# Tuning a minibinder against an actinomycete protein, side chain by side chain

The target is a pyridoxamine 5'-phosphate oxidase N-terminal domain-containing protein from unclassified Actinomycetes, and the sequence shown may be one domain of it.

Target sequence: MTSIPTIERPGFAQGYQTEGLPDFDPTPWPEALARMNQTLNCWVATTRADGRPHSTPVWGLMMNDTFIFSTSPESVKARNLQRDGRCLVQMQVEEDVFLLEGVATPADPALVASPAFLDLYEAKYQYRPAPEDMVGSGWVVTPITILAWNEKSMLESQTRYRF

Starting minibinder, 91 residues: SVSAADLAYFDRVLDDLRDGRISKEEAEEAVKDRPDLRDGLRYFLAMVFDVEPDEGVGRFARRFSNDPDFREAFQRVLGRHRLSAAWFRRR

The two are predicted to dock like this:
């Protein structure tokens, strides 16, 4: 059973006018998931040992309400995540923006070698990884919060999905 | 659009880099005059080796996301090379 996030309108910083806001019009969660999966180039931000941010592109996808991606276990991002799993995944397709704040943990090899995952990956990226290439390179990002909006309708669409 | 000849060349450059026949600097030199391949190499290096992203990574990423023909051209070559264990045998 996948988790069901709370859907809420984010608060504004003090000083912003809230009077007269258009009606809250969030994207339903299944639709948001589908839209996030249309984002081919995802960026993962991690922290280095000295606290400086690090961000590079990854190929990944949403499955089971988590973001799953792969990277070399010897990469800077993998070393950063081994030390501190807190990360941000930025996804954008057209005007739809998603900022997923979460915690990364190593993926179960059975998950990233599974037909369910590999079928989705191949459909998305037009390349099917060999299961053995995925073992030891997979990460599951469990969301804490996803902030989302459509740039054409920011006030109505700005949404927090809280887990 | 990116030609089949350019993609074949890019594939060979990545093979040569993976196998240690050329350095990263030599690979960059090999593609410097082919803008789509130059940006593709920067994107690949950022993704696989976490080389600091630059404007070429950004140009490639935007076009990969927004141009289906460009995406289709590069998906197989990038997919084939990005997870190879050979990249890390000599690190």
């Amino acid at each position: 059973m996948t988790s069901i996030p709370t859907i809420e309108r984010p608060g504004f910083a003090q000083g912003y006018q809230t009077e007269g806001l258009p009606d809250f019009d969030p994207t339903p969660w299944p639709e948001a998931l589908a839209r996030m999966n249309q984002t081919l180039n995802c960026w993962v931000a991690t922290t280095r040992a000295d606290g400086r941010p690090h961000s590079t592109p990854v190929w990944g996808l949403m499955m089971n309400d988590t973001f799953i991606f792969s990277t070399s276990p010897e990469s800077v991002k993998a070393r950063n995540l081994q030390r501190d799993g807190r990360c941000l995944v930025q996804m954008q397709v057209e005007e739809d923006v998603f900022l997923l704040e979460g915690v990364a943990t190593p993926a179960d090899p059975a998950l990233v070698a599974s037909p369910a995952f590999l079928d989705l990956y191949e459909a998305k990226y037009q390349y099917r990884p060999a299961p053995e290439d995925m073992v030891g390179s997979g990460w599951v990002v469990t969301p804490i919060t996803i902030l989302a909006w459509n740039e054409k309708s920011m006030l109505e669409s700005q949404t927090r999905y809280r887990f | 659009s990116v030609s089949a000849a350019d993609l074949a060349y890019f594939d060979r450059v990545l093979d040569d880099l993976r196998d240690g026949r050329i350095s990263k600097e030599e690979a960059e030199e090999a593609v410097k005059d082919r803008p789509d391949l130059r940006d593709g190499l920067r994107y690949f290096l950022a993704m696989v080796f976490d080389v600091e992203p630059d404007e070429g990574v950004g140009r490639f990423a935007r076009r990969f996301s927004n141009d289906p023909d460009f995406r289709e051209a590069f998906q197989r070559v990038l997919g084939r090379h990005r997870l190879s264990a050979a990249w890390f045998r000599r690190r």

The site spans the target's strand residues Trp43 and His54 to Val58, loop residues Leu40, Asn41 and Trp59, and the stretches around Ser70 to Lys77 and Tyr121 to Ser137. The binder meets it with helices 3, 4 and 5 and nearby loops.

Every gain, loss and tie below, like every structure, is a computational estimate rather than a measurement. Each mutant is built from, and compared with, the best design so far, called the baseline. Mutations are always in the binder.

## 1. V57M

With V57M, predicted affinity decreases. In helix 4, methionine rests against the target's Trp43 and Pro57 just as valine does, but the binder's Pro53 loses target Thr56 and its Ala61 loses target Asn41. The longer side chain may nudge its neighbours away. Val57 stays.

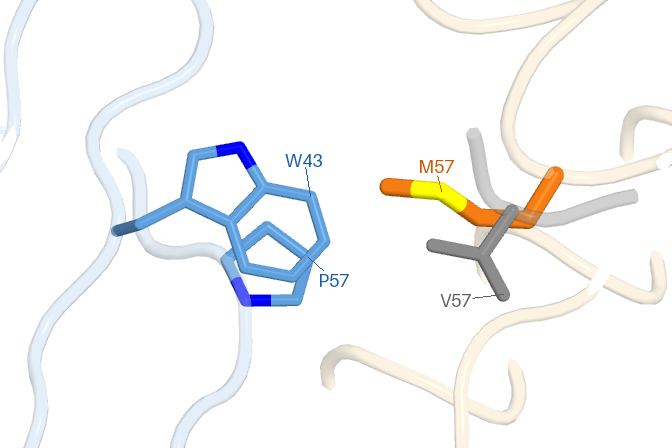
V57M beside target Trp43 and Pro57, with the old side chain in gray, the new one in orange and target residues in blue. Only one of the repeated predictions is pictured each time, with dashes for its possible hydrogen bonds; the text counts only contacts that most of the models share.

## 2. S1G, R82L and F88L

This mutant underperforms in silico by a wide margin. It cannot be reliably placed on the target, so its contacts are unknown. In the baseline, Ser1 has no stable partner, Arg82 in helix 5 lies against target Trp59 and hydrogen-bonds to Ser70 and Tyr121, and loop residue Phe88 touches target Ser72. No single mutation can be blamed, and all are discarded.

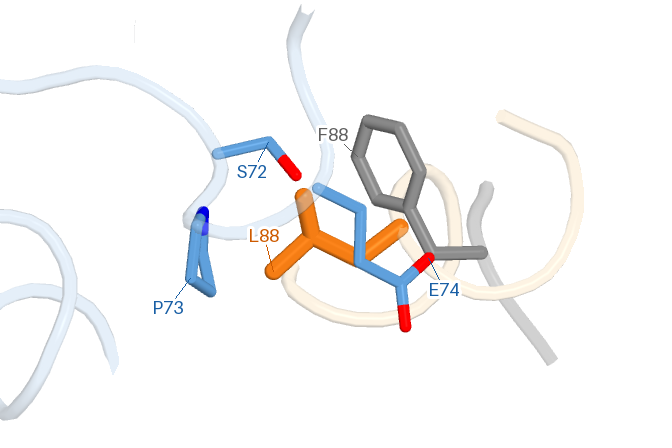
F88L near target Ser72, Pro73 and Glu74, with the mutant overlaid on the baseline's pose.

## 3. G58F, L83H and A85K

Together, G58F, L83H and A85K raise predicted affinity. Phe58 in helix 4 reaches target Trp43, where glycine makes no lasting contact. In helix 5, His83 keeps leucine's contact with target Pro129, adds Tyr121 and Tyr127, and hydrogen-bonds to Tyr121. Loop residue Lys85, unlike alanine, reaches target Asp133 and hydrogen-bonds to the backbone of Glu132 and Val135.

The binder's Val57 loses target Pro57, but the new contacts presumably outweigh that. The credit cannot be divided, and all three mutations enter the baseline.

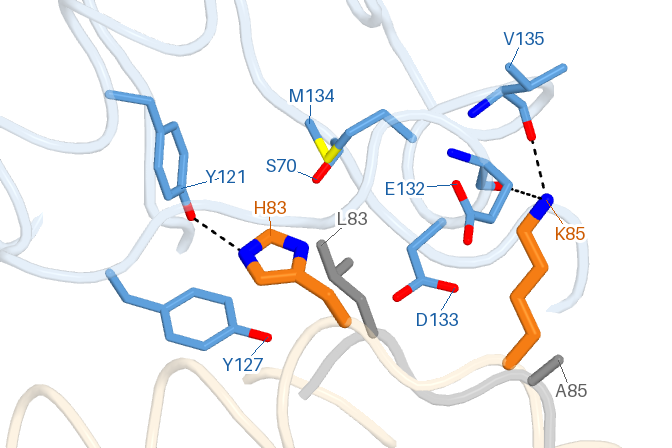
L83H and A85K with target Ser70, Tyr121, Tyr127 and Glu132 to Val135.

## 4. R82I

R82I outperforms the baseline in silico. Isoleucine gives up arginine's hydrogen bond to the backbone of target Ser70 but keeps the contact with Trp59, and the binder's Met47 gains target Val58. Burying a charge is costly, so a compact hydrocarbon may suit the tryptophan ring better, even at the price of a hydrogen bond. Ile82 is carried forward.

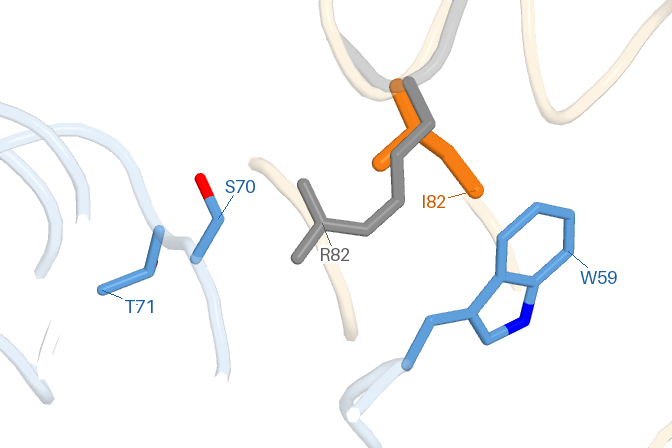
R82I with target Trp59, Ser70 and Thr71.

## 5. H83Y

Predicted affinity is lower with H83Y. Tyrosine preserves the hydrogen bond to target Tyr121 and the contacts with Tyr121, Tyr127 and Met134, while trading Pro129 for Asp133. Histidine's smaller ring perhaps nestles better beside the proline. His83 remains.

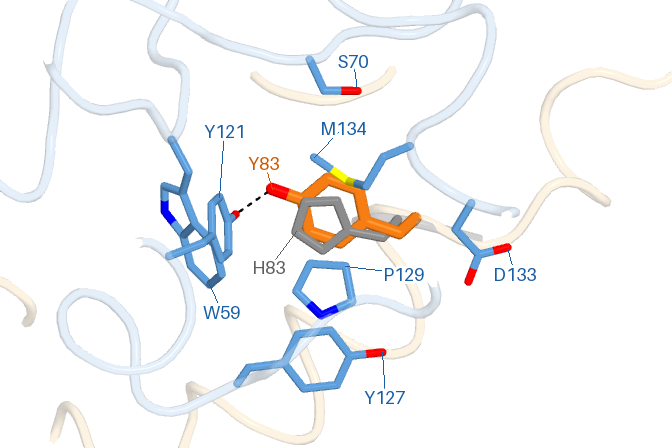
H83Y among target Tyr121, Tyr127, Pro129, Asp133 and Met134.

## 6. G79A

G79A leaves predicted affinity essentially unchanged. The added methyl in helix 5 turns glycine's glancing approach to target Trp59 and Tyr127 into real contact. Meanwhile, the binder's Ser65 and the backbone of its Ala61 lose their hydrogen bonds to target Asn41. These effects may cancel, and the baseline keeps Gly79.

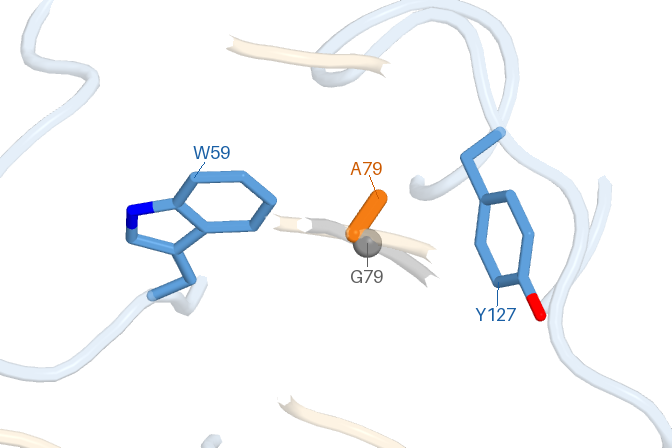
G79A with target Trp59 and Tyr127.

## 7. A46V, A61V and I82T

This combination is far inferior by the score. In helix 3, Val46 touches target Thr56 instead of alanine's partner, Pro57. In helix 4, Val61 still meets target Asn41 but lacks the backbone hydrogen bond to it. Thr82, smaller and more polar than isoleucine, lets go of target Trp59.

The binder's Met47 also loses target Val58, and its Pro53 loses Trp43 and Thr56. Crowding at the alanine positions and weaker packing at 82 are both plausible causes. None of the mutations is kept.

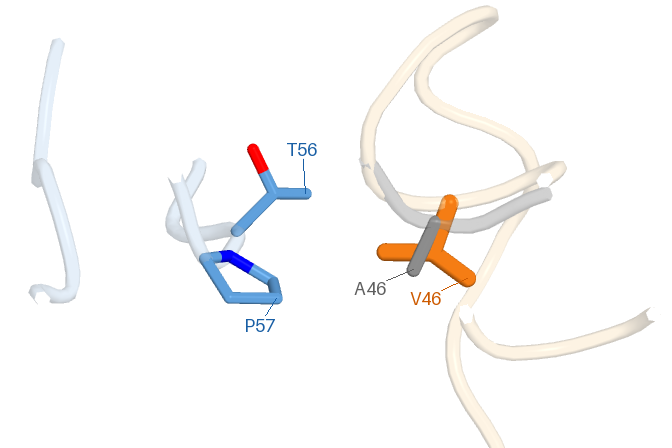
A46V beside target Thr56 and Pro57.

## 8. L78Y

L78Y underperforms in silico. Both leucine and tyrosine lean on target Trp59 from helix 5, and the binder's Gln75 even gains target Tyr125. The contacts do not account for the drop. Leu78 is retained.

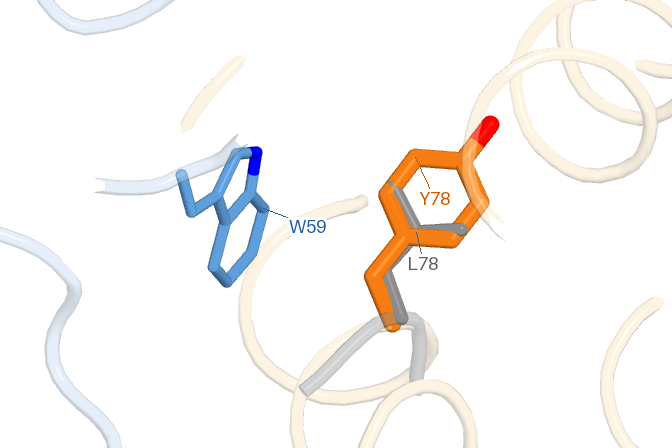
L78Y next to target Trp59.

## 9. F58Y, R80M and F88Y

By the score, this mutant is about level with the baseline. Tyr58 meets target Trp43 as phenylalanine does. Met80 in helix 5 settles against target Tyr127, which arginine only grazes. Tyr88 holds on to target Ser72 and exchanges Glu74 for Pro73. The extra hydroxyls find no hydrogen bond to the target, which fits the tie, though opposing effects could be hidden. The baseline stands.

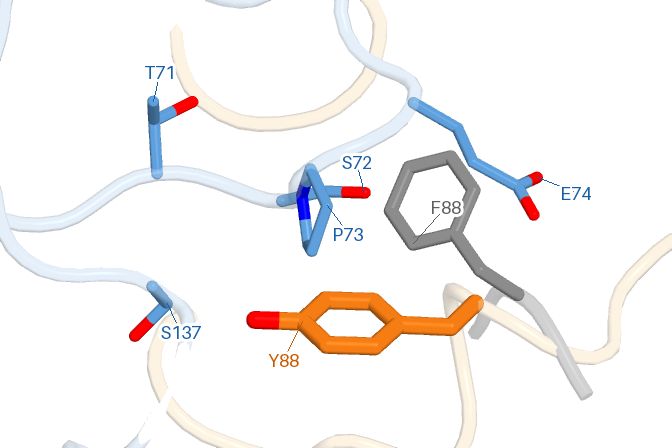
F88Y near target Ser72, Pro73 and Glu74.

## 10. F64P

Predicted affinity decreases with F64P. Phenylalanine in helix 4 spans target Leu40 and Trp59, and proline holds neither. The binder's Ser65 loses its hydrogen bond to target Asn41, while its Gln75 shifts from target Gln126 to Trp59. Losing a large hydrophobic ring is a likely cause, and proline may also strain the helix. Phe64 stays.

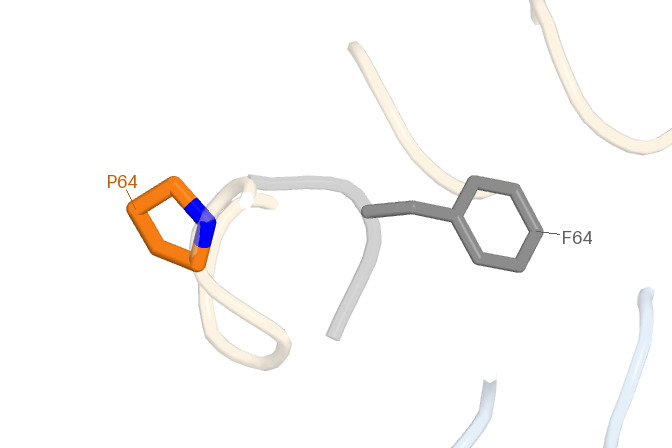
F64P with the baseline binder overlaid on the new pose, where no target residue is near enough to draw.

## 11. D50L, F64W and R80Q

With these mutations, predicted affinity is much lower. Loop residue Asp50 forms a salt bridge with target Lys77, hydrogen-bonds to Thr56 and the backbone of Val76 and Lys77, and touches His54 and Val76. Leucine loses all of this.

Trp64 keeps target Leu40 and Trp59 and adds Asn41 and Tyr125. Gln80 makes firmer contact with target Tyr127 than arginine does, and the binder's Glu52 gains a salt bridge to target Arg48. Losing the aspartate's polar network is the likeliest cause, although D50L is not tested alone. The set is dropped.

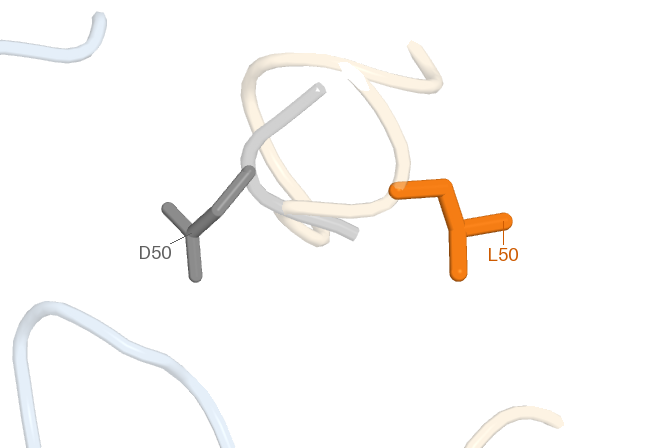
D50L with the baseline binder overlaid on the new pose, where no target residue lies close enough to show.

## 12. S65Q

S65Q is superior by the score. Serine in helix 4 hydrogen-bonds to target Asn41, whereas glutamine bonds to the backbone of Gln38 and Leu40 and also lies against Leu40. Its extra length and its amide, which can both donate and accept hydrogen bonds, seem well matched to this stretch of backbone. Gln65 joins the baseline.

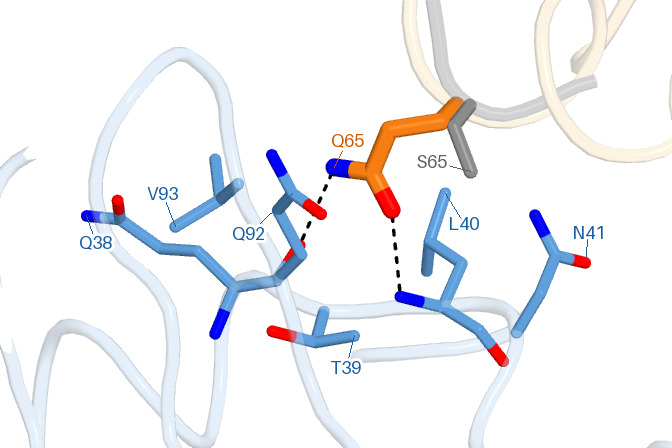
S65Q with target Gln38 to Asn41, Gln92 and Val93.

## 13. A46Y, P53T and H83R

Predicted affinity falls steeply for this mutant. No trustworthy binding pose emerges, so the new contacts cannot be read. In the baseline, Ala46 touches target Pro57, loop residue Pro53 sits on target Trp43 and Thr56, and His83 engages the patch around target Tyr121. Added bulk or a looser loop could be responsible, but the effects cannot be separated. The baseline is unchanged.

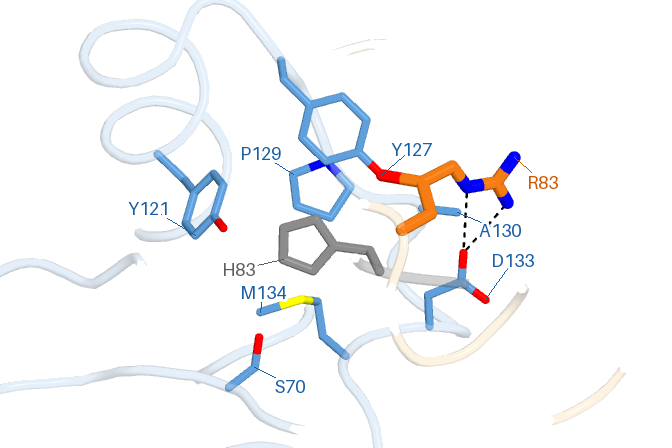
H83R near target Tyr121, Tyr127, Pro129, Asp133 and Met134.

## 14. F64G

F64G badly underperforms in silico. Glycine only brushes target Leu40 and loses Trp59. The binder's Gln65 picks up target Val93, and its Gln75 again moves from target Gln126 to Trp59, without making up the loss. Since proline also fares worse here, the missing ring is the simplest shared explanation. Phe64 is kept.

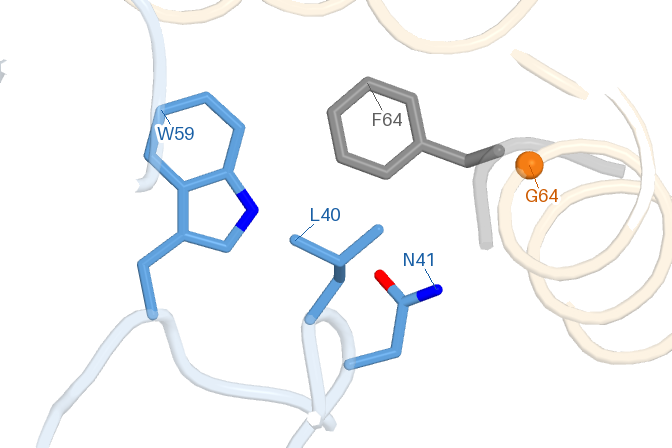
F64G with target Leu40, Asn41 and Trp59.

## 15. I82F

With I82F, predicted affinity is lower. Phenylalanine touches target Trp59 as isoleucine does, and the binder's Asp50 and Gln75 gain hydrogen bonds to the backbone of target Lys77 and Tyr125, respectively. The contacts leave the decline unexplained, though the ring may be too bulky. Ile82 stays.

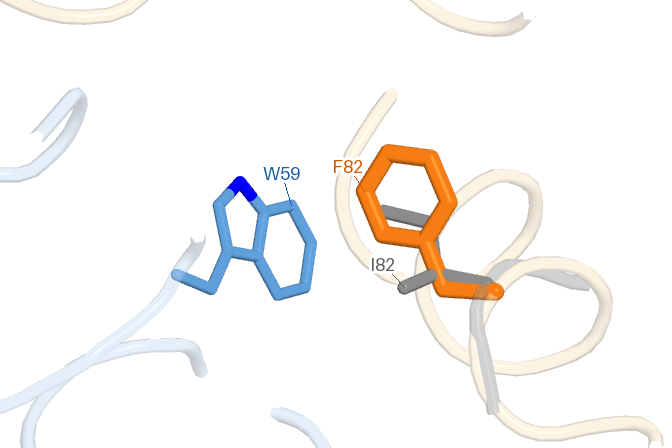
I82F beside target Trp59.

## The resulting design

The best design is mutant 12, which carries G58F, S65Q, R82I, L83H and A85K. Its predicted affinity is far higher than that of the starting design, and its interface is modelled with confidence.

Final sequence: SVSAADLAYFDRVLDDLRDGRISKEEAEEAVKDRPDLRDGLRYFLAMVFDVEPDEGVFRFARRFQNDPDFREAFQRVLGRHIHSKAWFRRR

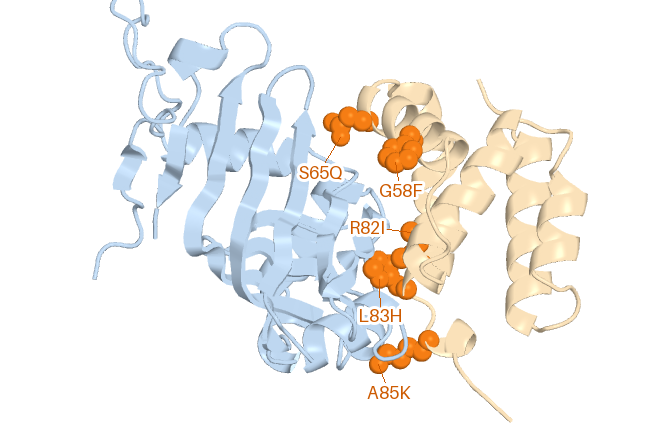
The final complex, with the target in pale blue, the binder in pale orange and side chains that differ from the start as orange spheres.

## What this target wants

The predictions favor a hydrophobic collar around target Trp59, supplied by the binder's Met47, Phe64, Leu78 and Ile82. Position 64 does best with a large ring that also covers target Leu40, while 78 and 82 prefer leucine and isoleucine to the aromatics tried. Target Trp43 is covered by the binder's Pro53, Val57 and an aromatic at 58.

The favored polar contacts often reach the target's backbone. Gln65 bonds to target Gln38 and Leu40, and Lys85 to Val135. Asp50 pairs with target Lys77 and bonds to Thr56, His83 bonds to target Tyr121, and Tyr43 bonds to target Asn41 and Trp59. The evidence for positions 50, 58 and 85 comes only from combined mutations, and Tyr43 is never varied.

The models argue against stripping the ring from 64 or swapping in methionine at 57, tyrosine at 78 or 83, or phenylalanine at 82. More tentatively, they favor keeping the charge at 50 and small residues at 46 and 61. Extra contacts alone are a poor guide, since several mutants gain them with no rise in predicted affinity.